Engineer: The target is a Thermotogae anti-anti-sigma regulatory factor, and the binder is a 119-residue nanobody.

Target sequence: MFEFKKANDEIGVISLVKRARITGEMSANFRKWQETVDLKSCSTVIVDGNNIEFIDSMGIAALISIYKTVSAKGSDLILVNLSEEIKKLLNTLRLDRLFIIKNCSVVEAIKDLC

Starting design: DVQLVESGGGLVQAGGSLRLSCAASGFTSNVYKMYWGRQAPGKGREWVSGIDSVFGTIYYADSVKGRFTISRDNAKNTLYLQMNNLKPEDTALYYCARRELGPNGKKYWGQGTQVTVSS

How does the binder sit?

Analyst: All structures and binding outcomes here are computed, not measured. Numbering runs sequentially along each chain, without an antibody scheme.

The nanobody covers a patch of helices, loops and strand. Its Lys33 in CDR1, and Arg99 and Lys107 in CDR3, form salt bridges with target Asp76. CDR2 lies against target Tyr67 and Leu98, while the CDR3 backbone hydrogen-bonds along the target stretch from Arg97 to Lys102.

Engineer: Binder Tyr35 touches target Gly74 and hydrogen-bonds to Asp76. Does p.Tyr35Phe bring about stronger binding than the starting design's?

Analyst: No, predicted binding is about the same, so the start remains the incumbent, our best design so far. Phenylalanine lacks the hydroxyl and makes no steady target contact, which suggests that this hydrogen bond is dispensable.

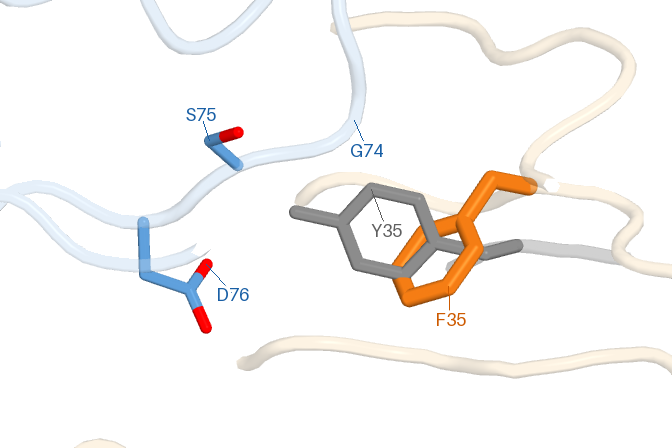
The p.Tyr35Phe swap, with the old side chain gray, the new one orange, and target Gly74, Ser75 and Asp76 blue. Here and below, any dashes link polar atoms that lie close in one sampled model; the text counts only contacts that most of the models share.

Engineer: Besides pairing with target Asp76, binder Lys33 hydrogen-bonds to target Ser71 and the Ser75 backbone. Where does p.Lys33Ala stand relative to the incumbent?

Analyst: Far behind in predicted binding, with no reliable pose. Alanine has neither charge nor reach, so it probably forfeits all three interactions.

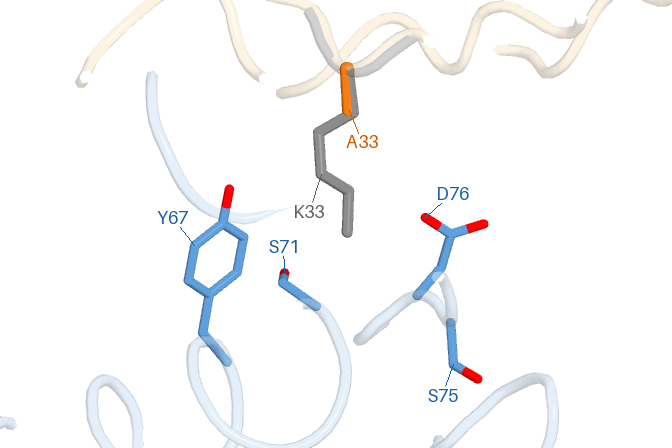
The p.Lys33Ala variant laid onto the earlier pose, beside target Ser71, Ser75 and Asp76.

Engineer: At that same salt-bridging lysine, what does p.Lys33Arg do to the strength of the complex?

Analyst: It is predicted to weaken it, and the binder's placement becomes uncertain. Arginine keeps the charge, but its broad, flat tip may fit poorly among the partners of lysine's compact amino group.

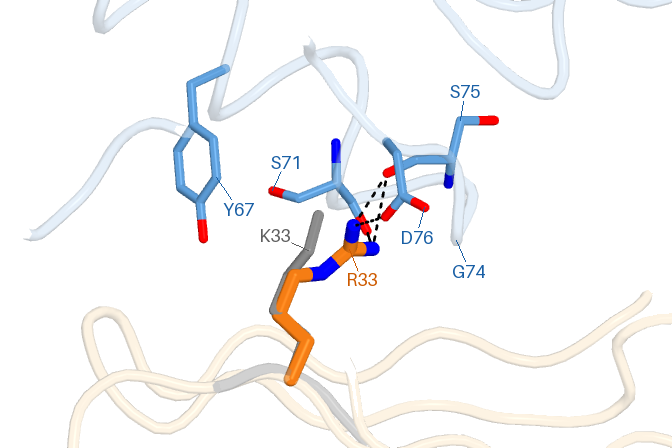
The p.Lys33Arg swap near target Ser71, Ser75 and Asp76.

Engineer: Binder Phe55 in CDR2 rests against target Tyr67 and Leu98. Would p.Phe55Tyr make binding worse or better?

Analyst: Neither, as modelled, so phenylalanine stays. Tyrosine keeps both contacts and also reaches target Lys68, with no evident benefit.

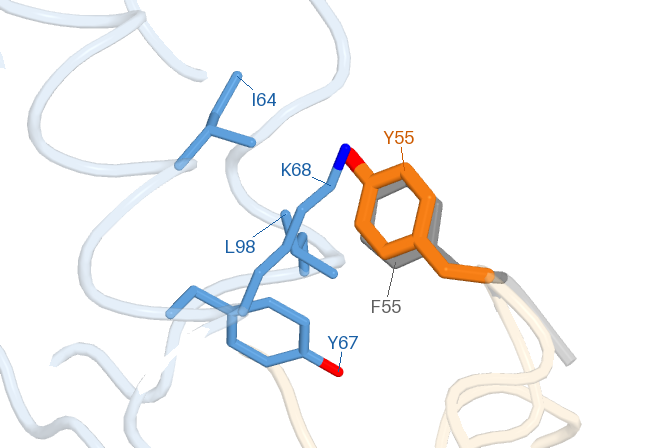
The p.Phe55Tyr swap with target Tyr67, Lys68 and Leu98.

Engineer: Binder Gly102 in CDR3 makes backbone-to-backbone hydrogen bonds with target Arg97 and Phe99. Would p.Gly102Val help or hurt the interaction?

Analyst: Hurt, and badly, by prediction. No dependable pose emerges. Where two backbones approach so closely, there may be no room for a branched side chain.

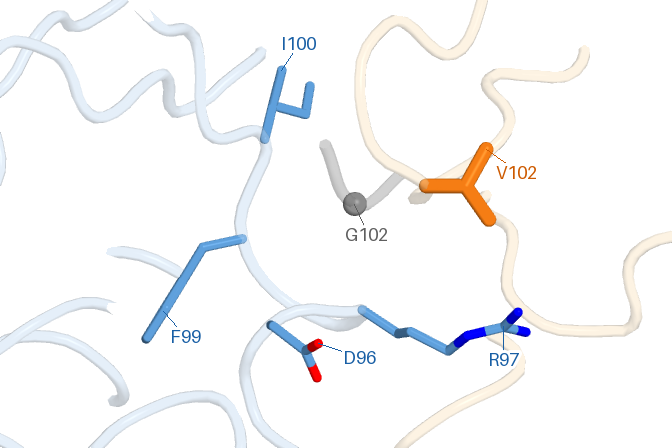
The p.Gly102Val swap beside target Arg97 and Phe99.

Engineer: Back at binder Lys33, with its bonds to target Ser71, Ser75 and Asp76, how does p.Lys33Leu change affinity?

Analyst: It is expected to lower it sharply, and the pose is unresolved. Leucine offers hydrocarbon bulk, whereas this site apparently needs a charged hydrogen-bond donor.

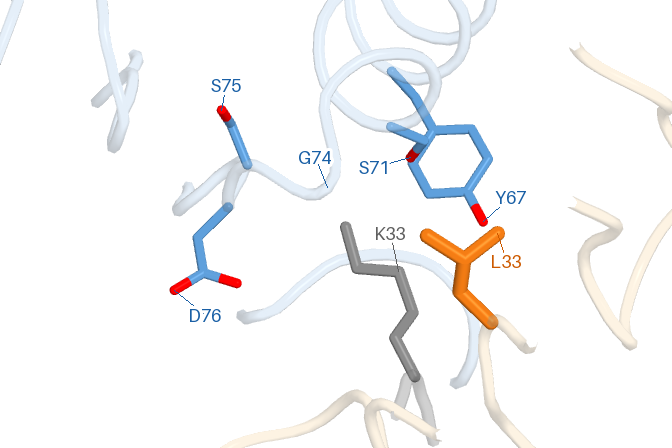
The p.Lys33Leu swap with target Ser71, Ser75 and Asp76.

Engineer: Binder Arg99 pairs with target Asp76 and leans on Ile100, close to the like charge of target Lys102. Does p.Arg99Lys bring about stronger binding?

Analyst: No, predicted binding weakens greatly, leaving no trustworthy pose. Since the charge is retained, arginine's longer reach or its several hydrogen-bond donors probably matter here.

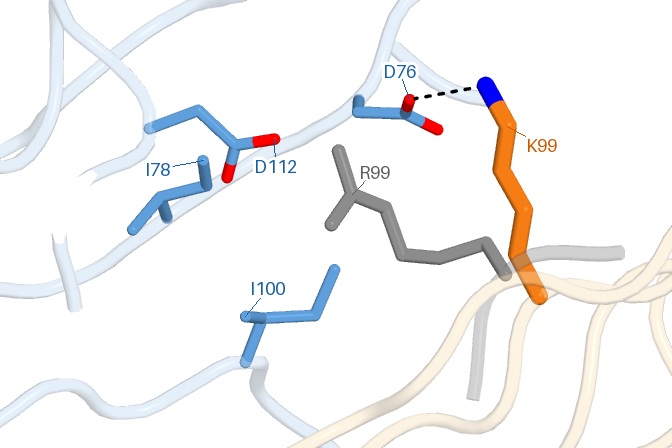
The p.Arg99Lys swap near target Asp76 and Ile100.

Engineer: The backbone of binder Gly105 in CDR3 hydrogen-bonds to target Lys102. Where does p.Gly105Arg stand against the incumbent?

Analyst: Far behind in computed binding, without a settled pose. Arginine could crowd the interface, repel target Lys102 or disfavor a loop shape that glycine allows; this variant cannot separate those causes.

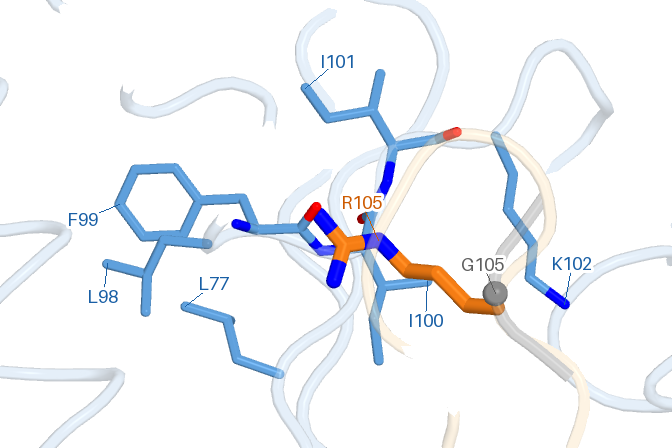
The p.Gly105Arg variant laid onto the earlier pose, near target Ile100, Ile101 and Lys102.

Engineer: Returning to binder Phe55, against target Tyr67 and Leu98, what does p.Phe55Leu do to the complex?

Analyst: It strengthens it in the predictions, and this variant becomes the incumbent. Leucine keeps both contacts and adds target Lys68. Tyrosine reaches that lysine too, so the likelier advantage is the fit of a smaller, nonaromatic side chain. Nearby contacts also shift: binder Trp47 gains target Lys73, while binder Tyr35 lets go of target Gly74 and Asp76.

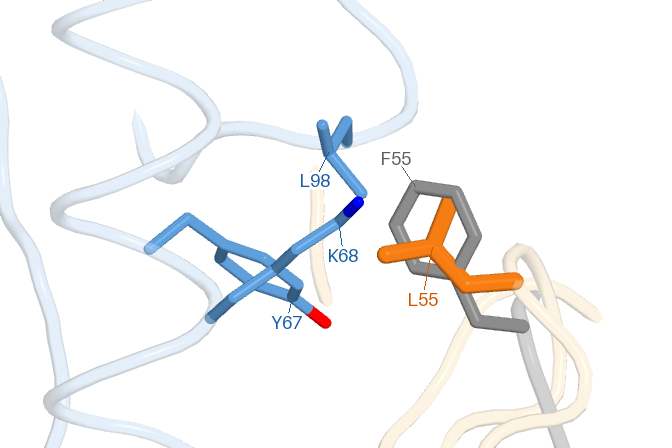
The p.Phe55Leu swap with target Tyr67, Lys68 and Leu98.

Engineer: Binder Asp52 in CDR2 touches and hydrogen-bonds to target Tyr67. Would p.Asp52Asn make binding worse or better?

Analyst: Much worse, as modelled, with no clear placement. Asparagine is similar in size but neutral, and may accept the tyrosine's hydrogen bond less well.

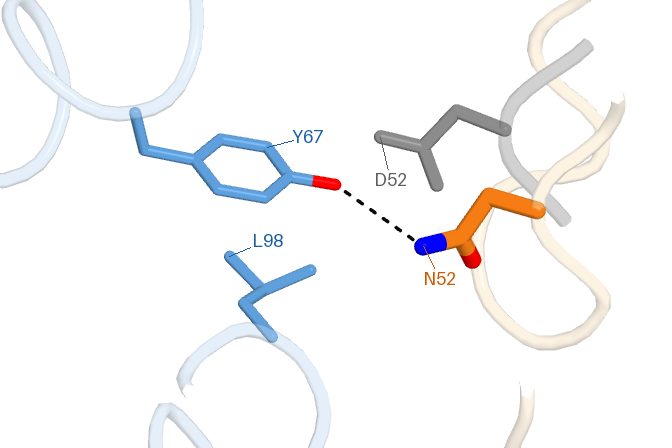
The p.Asp52Asn swap beside target Tyr67 and Leu98.

Engineer: Binder Lys33 now touches target Tyr67 as well as its three polar partners. Would p.Lys33Glu help or hurt?

Analyst: It is predicted to hurt severely. There is no reliable pose to inspect, but a negative charge facing target Asp76 would probably turn attraction into repulsion.

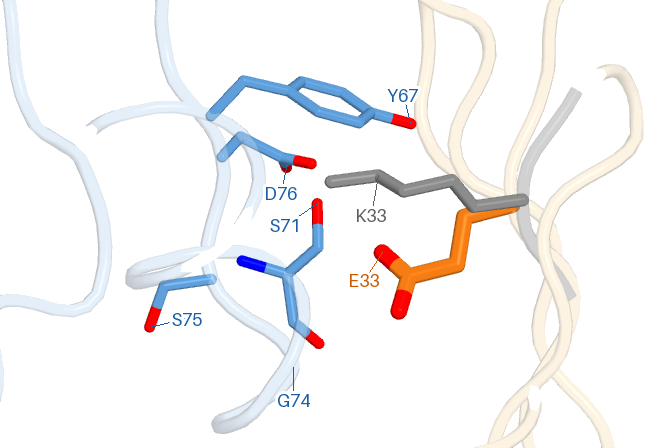
The p.Lys33Glu variant laid onto the earlier pose, with target Tyr67, Ser71 and Asp76.

Engineer: Binder Pro103 in CDR3 only grazes target Asp96, Phe99 and Ile101. How does p.Pro103Tyr change affinity?

Analyst: It raises predicted affinity greatly, and the swap joins Leu55 in the incumbent. Tyrosine settles against target Asp96 and Ile101. Its large ring probably covers surface that proline hardly reaches, and removing proline's constraint may also ease the loop's fit.

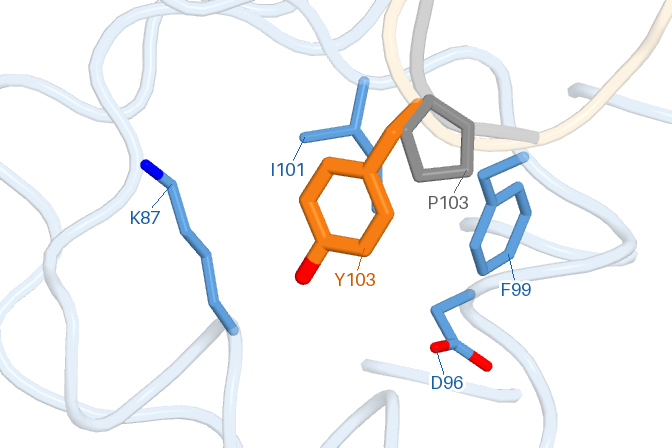
The p.Pro103Tyr swap with target Asp96, Phe99 and Ile101.

Engineer: In this incumbent, binder Lys33 still meets target Tyr67, Ser71, Ser75 and Asp76. Does p.Lys33Leu bring about stronger binding here?

Analyst: No, computed binding weakens greatly. This time there is a pose, in which leucine touches only target Ser71. The salt bridge and both hydrogen bonds are gone, supporting the inference that lysine's charged tip is what counts.

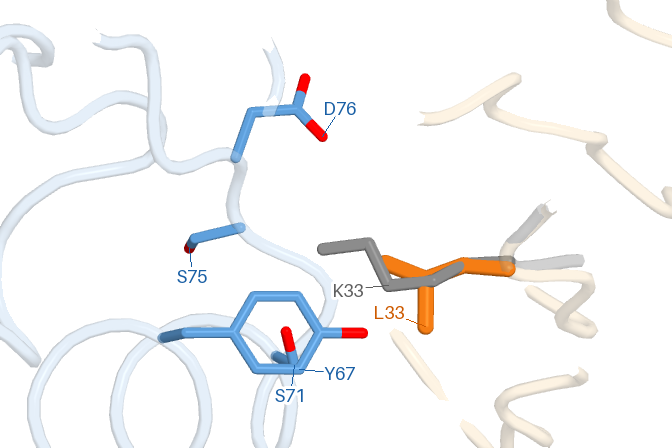
The p.Lys33Leu swap near target Tyr67, Ser71, Ser75 and Asp76.

Engineer: Binder Asp52 still touches and bonds to target Tyr67. Where does p.Asp52Asn stand against this incumbent?

Analyst: Behind it in predicted binding. Asparagine keeps a hydrogen bond to the tyrosine, but binder Lys33 loses its bond to target Ser71, and both Lys33 and binder Leu55 lose contact with target Tyr67. Aspartate's charge may therefore help position the neighboring lysine.

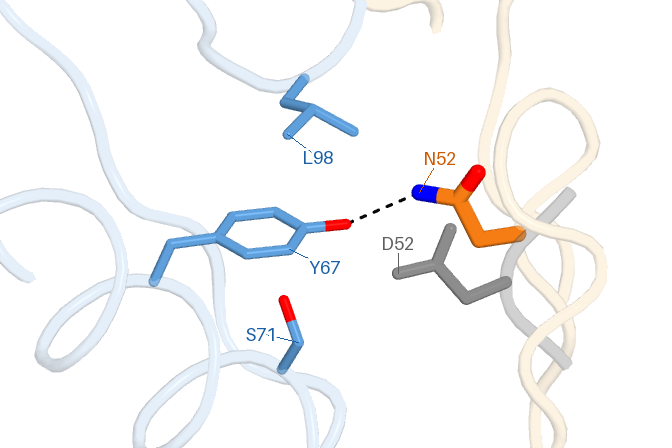
The p.Asp52Asn swap with target Tyr67, Ser71 and Leu98.

Engineer: Binder Leu55 currently lies against target Tyr67 and Lys68. Would p.Leu55Met make binding worse or better?

Analyst: Neither, by prediction, so leucine stays. Methionine keeps target Lys68 and trades Tyr67 for Leu98. The patch seems to accept either nonaromatic, hydrophobic side chain.

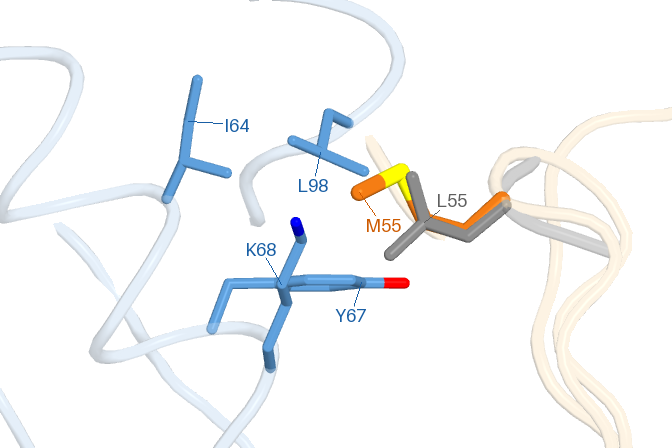
The p.Leu55Met swap beside target Tyr67, Lys68 and Leu98.

Engineer: Binder Gly102 now bonds to the backbones of target Phe99 and Ile101. Would p.Gly102Ile help or hurt?

Analyst: Hurt, by a wide predicted margin. Isoleucine touches target Arg97, but both backbone bonds disappear. Binder Tyr103 also loses its packing, and binder Asn104 its backbone bond to target Ile101. The added bulk probably pries this stretch of loop away, which would explain the valine result too.

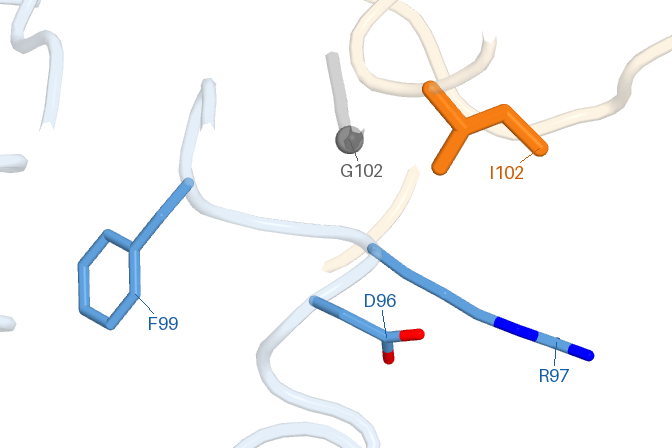
The p.Gly102Ile swap near target Asp96, Arg97 and Phe99.

Engineer: Binder Leu101 in CDR3 nestles against target Leu98 and Ile100. How does p.Leu101Tyr change affinity?

Analyst: It is expected to lower it. Tyrosine keeps those contacts, adds target Phe99 and Tyr67, and hydrogen-bonds to the latter. However, binder Lys33 and Asp52 both stop packing against Tyr67, so the new contacts may come at the expense of a better arrangement.

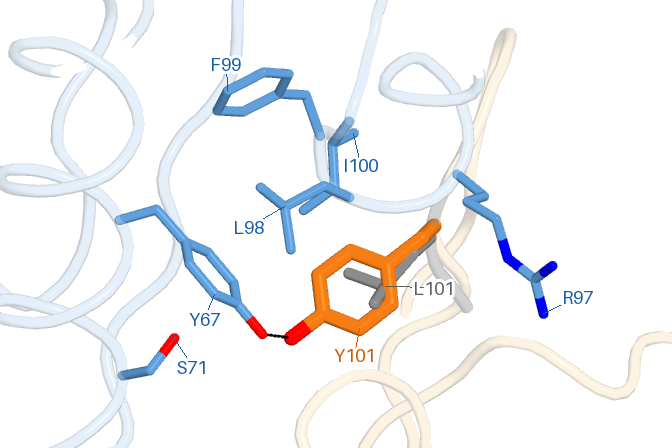
The p.Leu101Tyr swap with target Tyr67, Leu98, Phe99 and Ile100.

Engineer: Binder Val31 in CDR1 rests on target Arg97. Does p.Val31Asn bring about stronger binding than the incumbent's?

Analyst: Yes, stronger binding is predicted, and the swap is kept. Asparagine rests on the same arginine, so the contacts don't explain the gain. A polar side chain may simply suit that charged neighbor better.

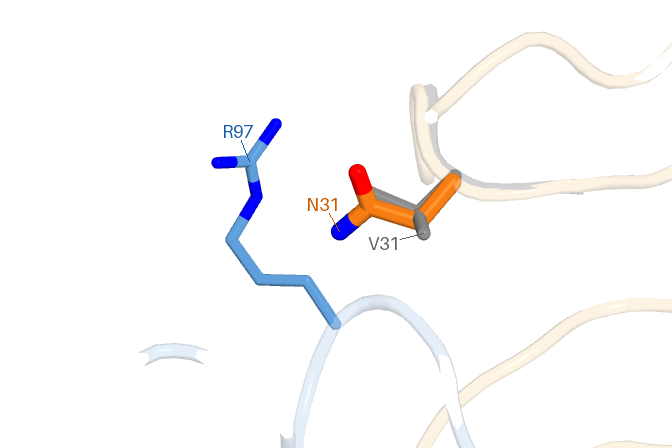
The p.Val31Asn swap beside target Arg97.

Engineer: Which design is best overall?

Analyst: The one combining p.Phe55Leu, p.Pro103Tyr and p.Val31Asn. Its predicted binding is far better than the start's, and its interface is modelled with confidence.

Final design: DVQLVESGGGLVQAGGSLRLSCAASGFTSNNYKMYWGRQAPGKGREWVSGIDSVLGTIYYADSVKGRFTISRDNAKNTLYLQMNNLKPEDTALYYCARRELGYNGKKYWGQGTQVTVSS

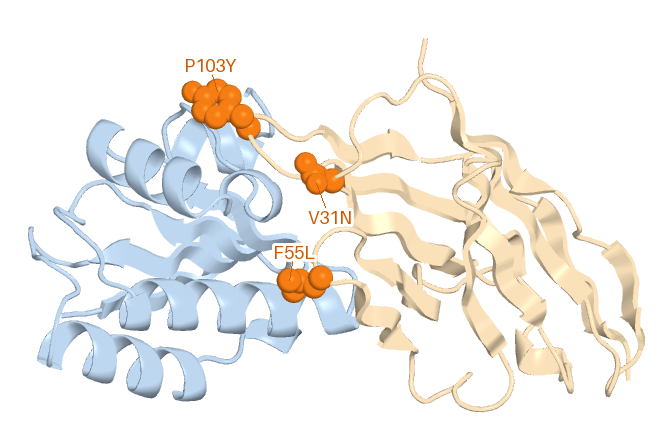
The whole final complex, with the target pale blue, the binder pale orange, and side chains that differ from the start as orange spheres.

Engineer: What does this target want from a binder?

Analyst: The predictions favor specific positive side chains around target Asp76: lysine at binder position 33 and arginine at 99, neither replaceable by the other. They also favor aspartate at binder position 52, facing target Tyr67, while the hydroxyl of binder Tyr35 appears optional.

In CDR3, they favor glycine at 102 and 105, where the loop runs close to the target, leucine over tyrosine at 101, and tyrosine over proline at 103, against target Ile101. Elsewhere on the binder, they prefer leucine or methionine to an aromatic ring at 55, and asparagine to valine at 31.

The swaps to avoid, on these predictions, remove or reshape the charges at binder positions 33, 52 and 99, or put bulk on those two glycines. Extra contacts seem worthwhile only when they leave that polar network and the backbone pairing in place.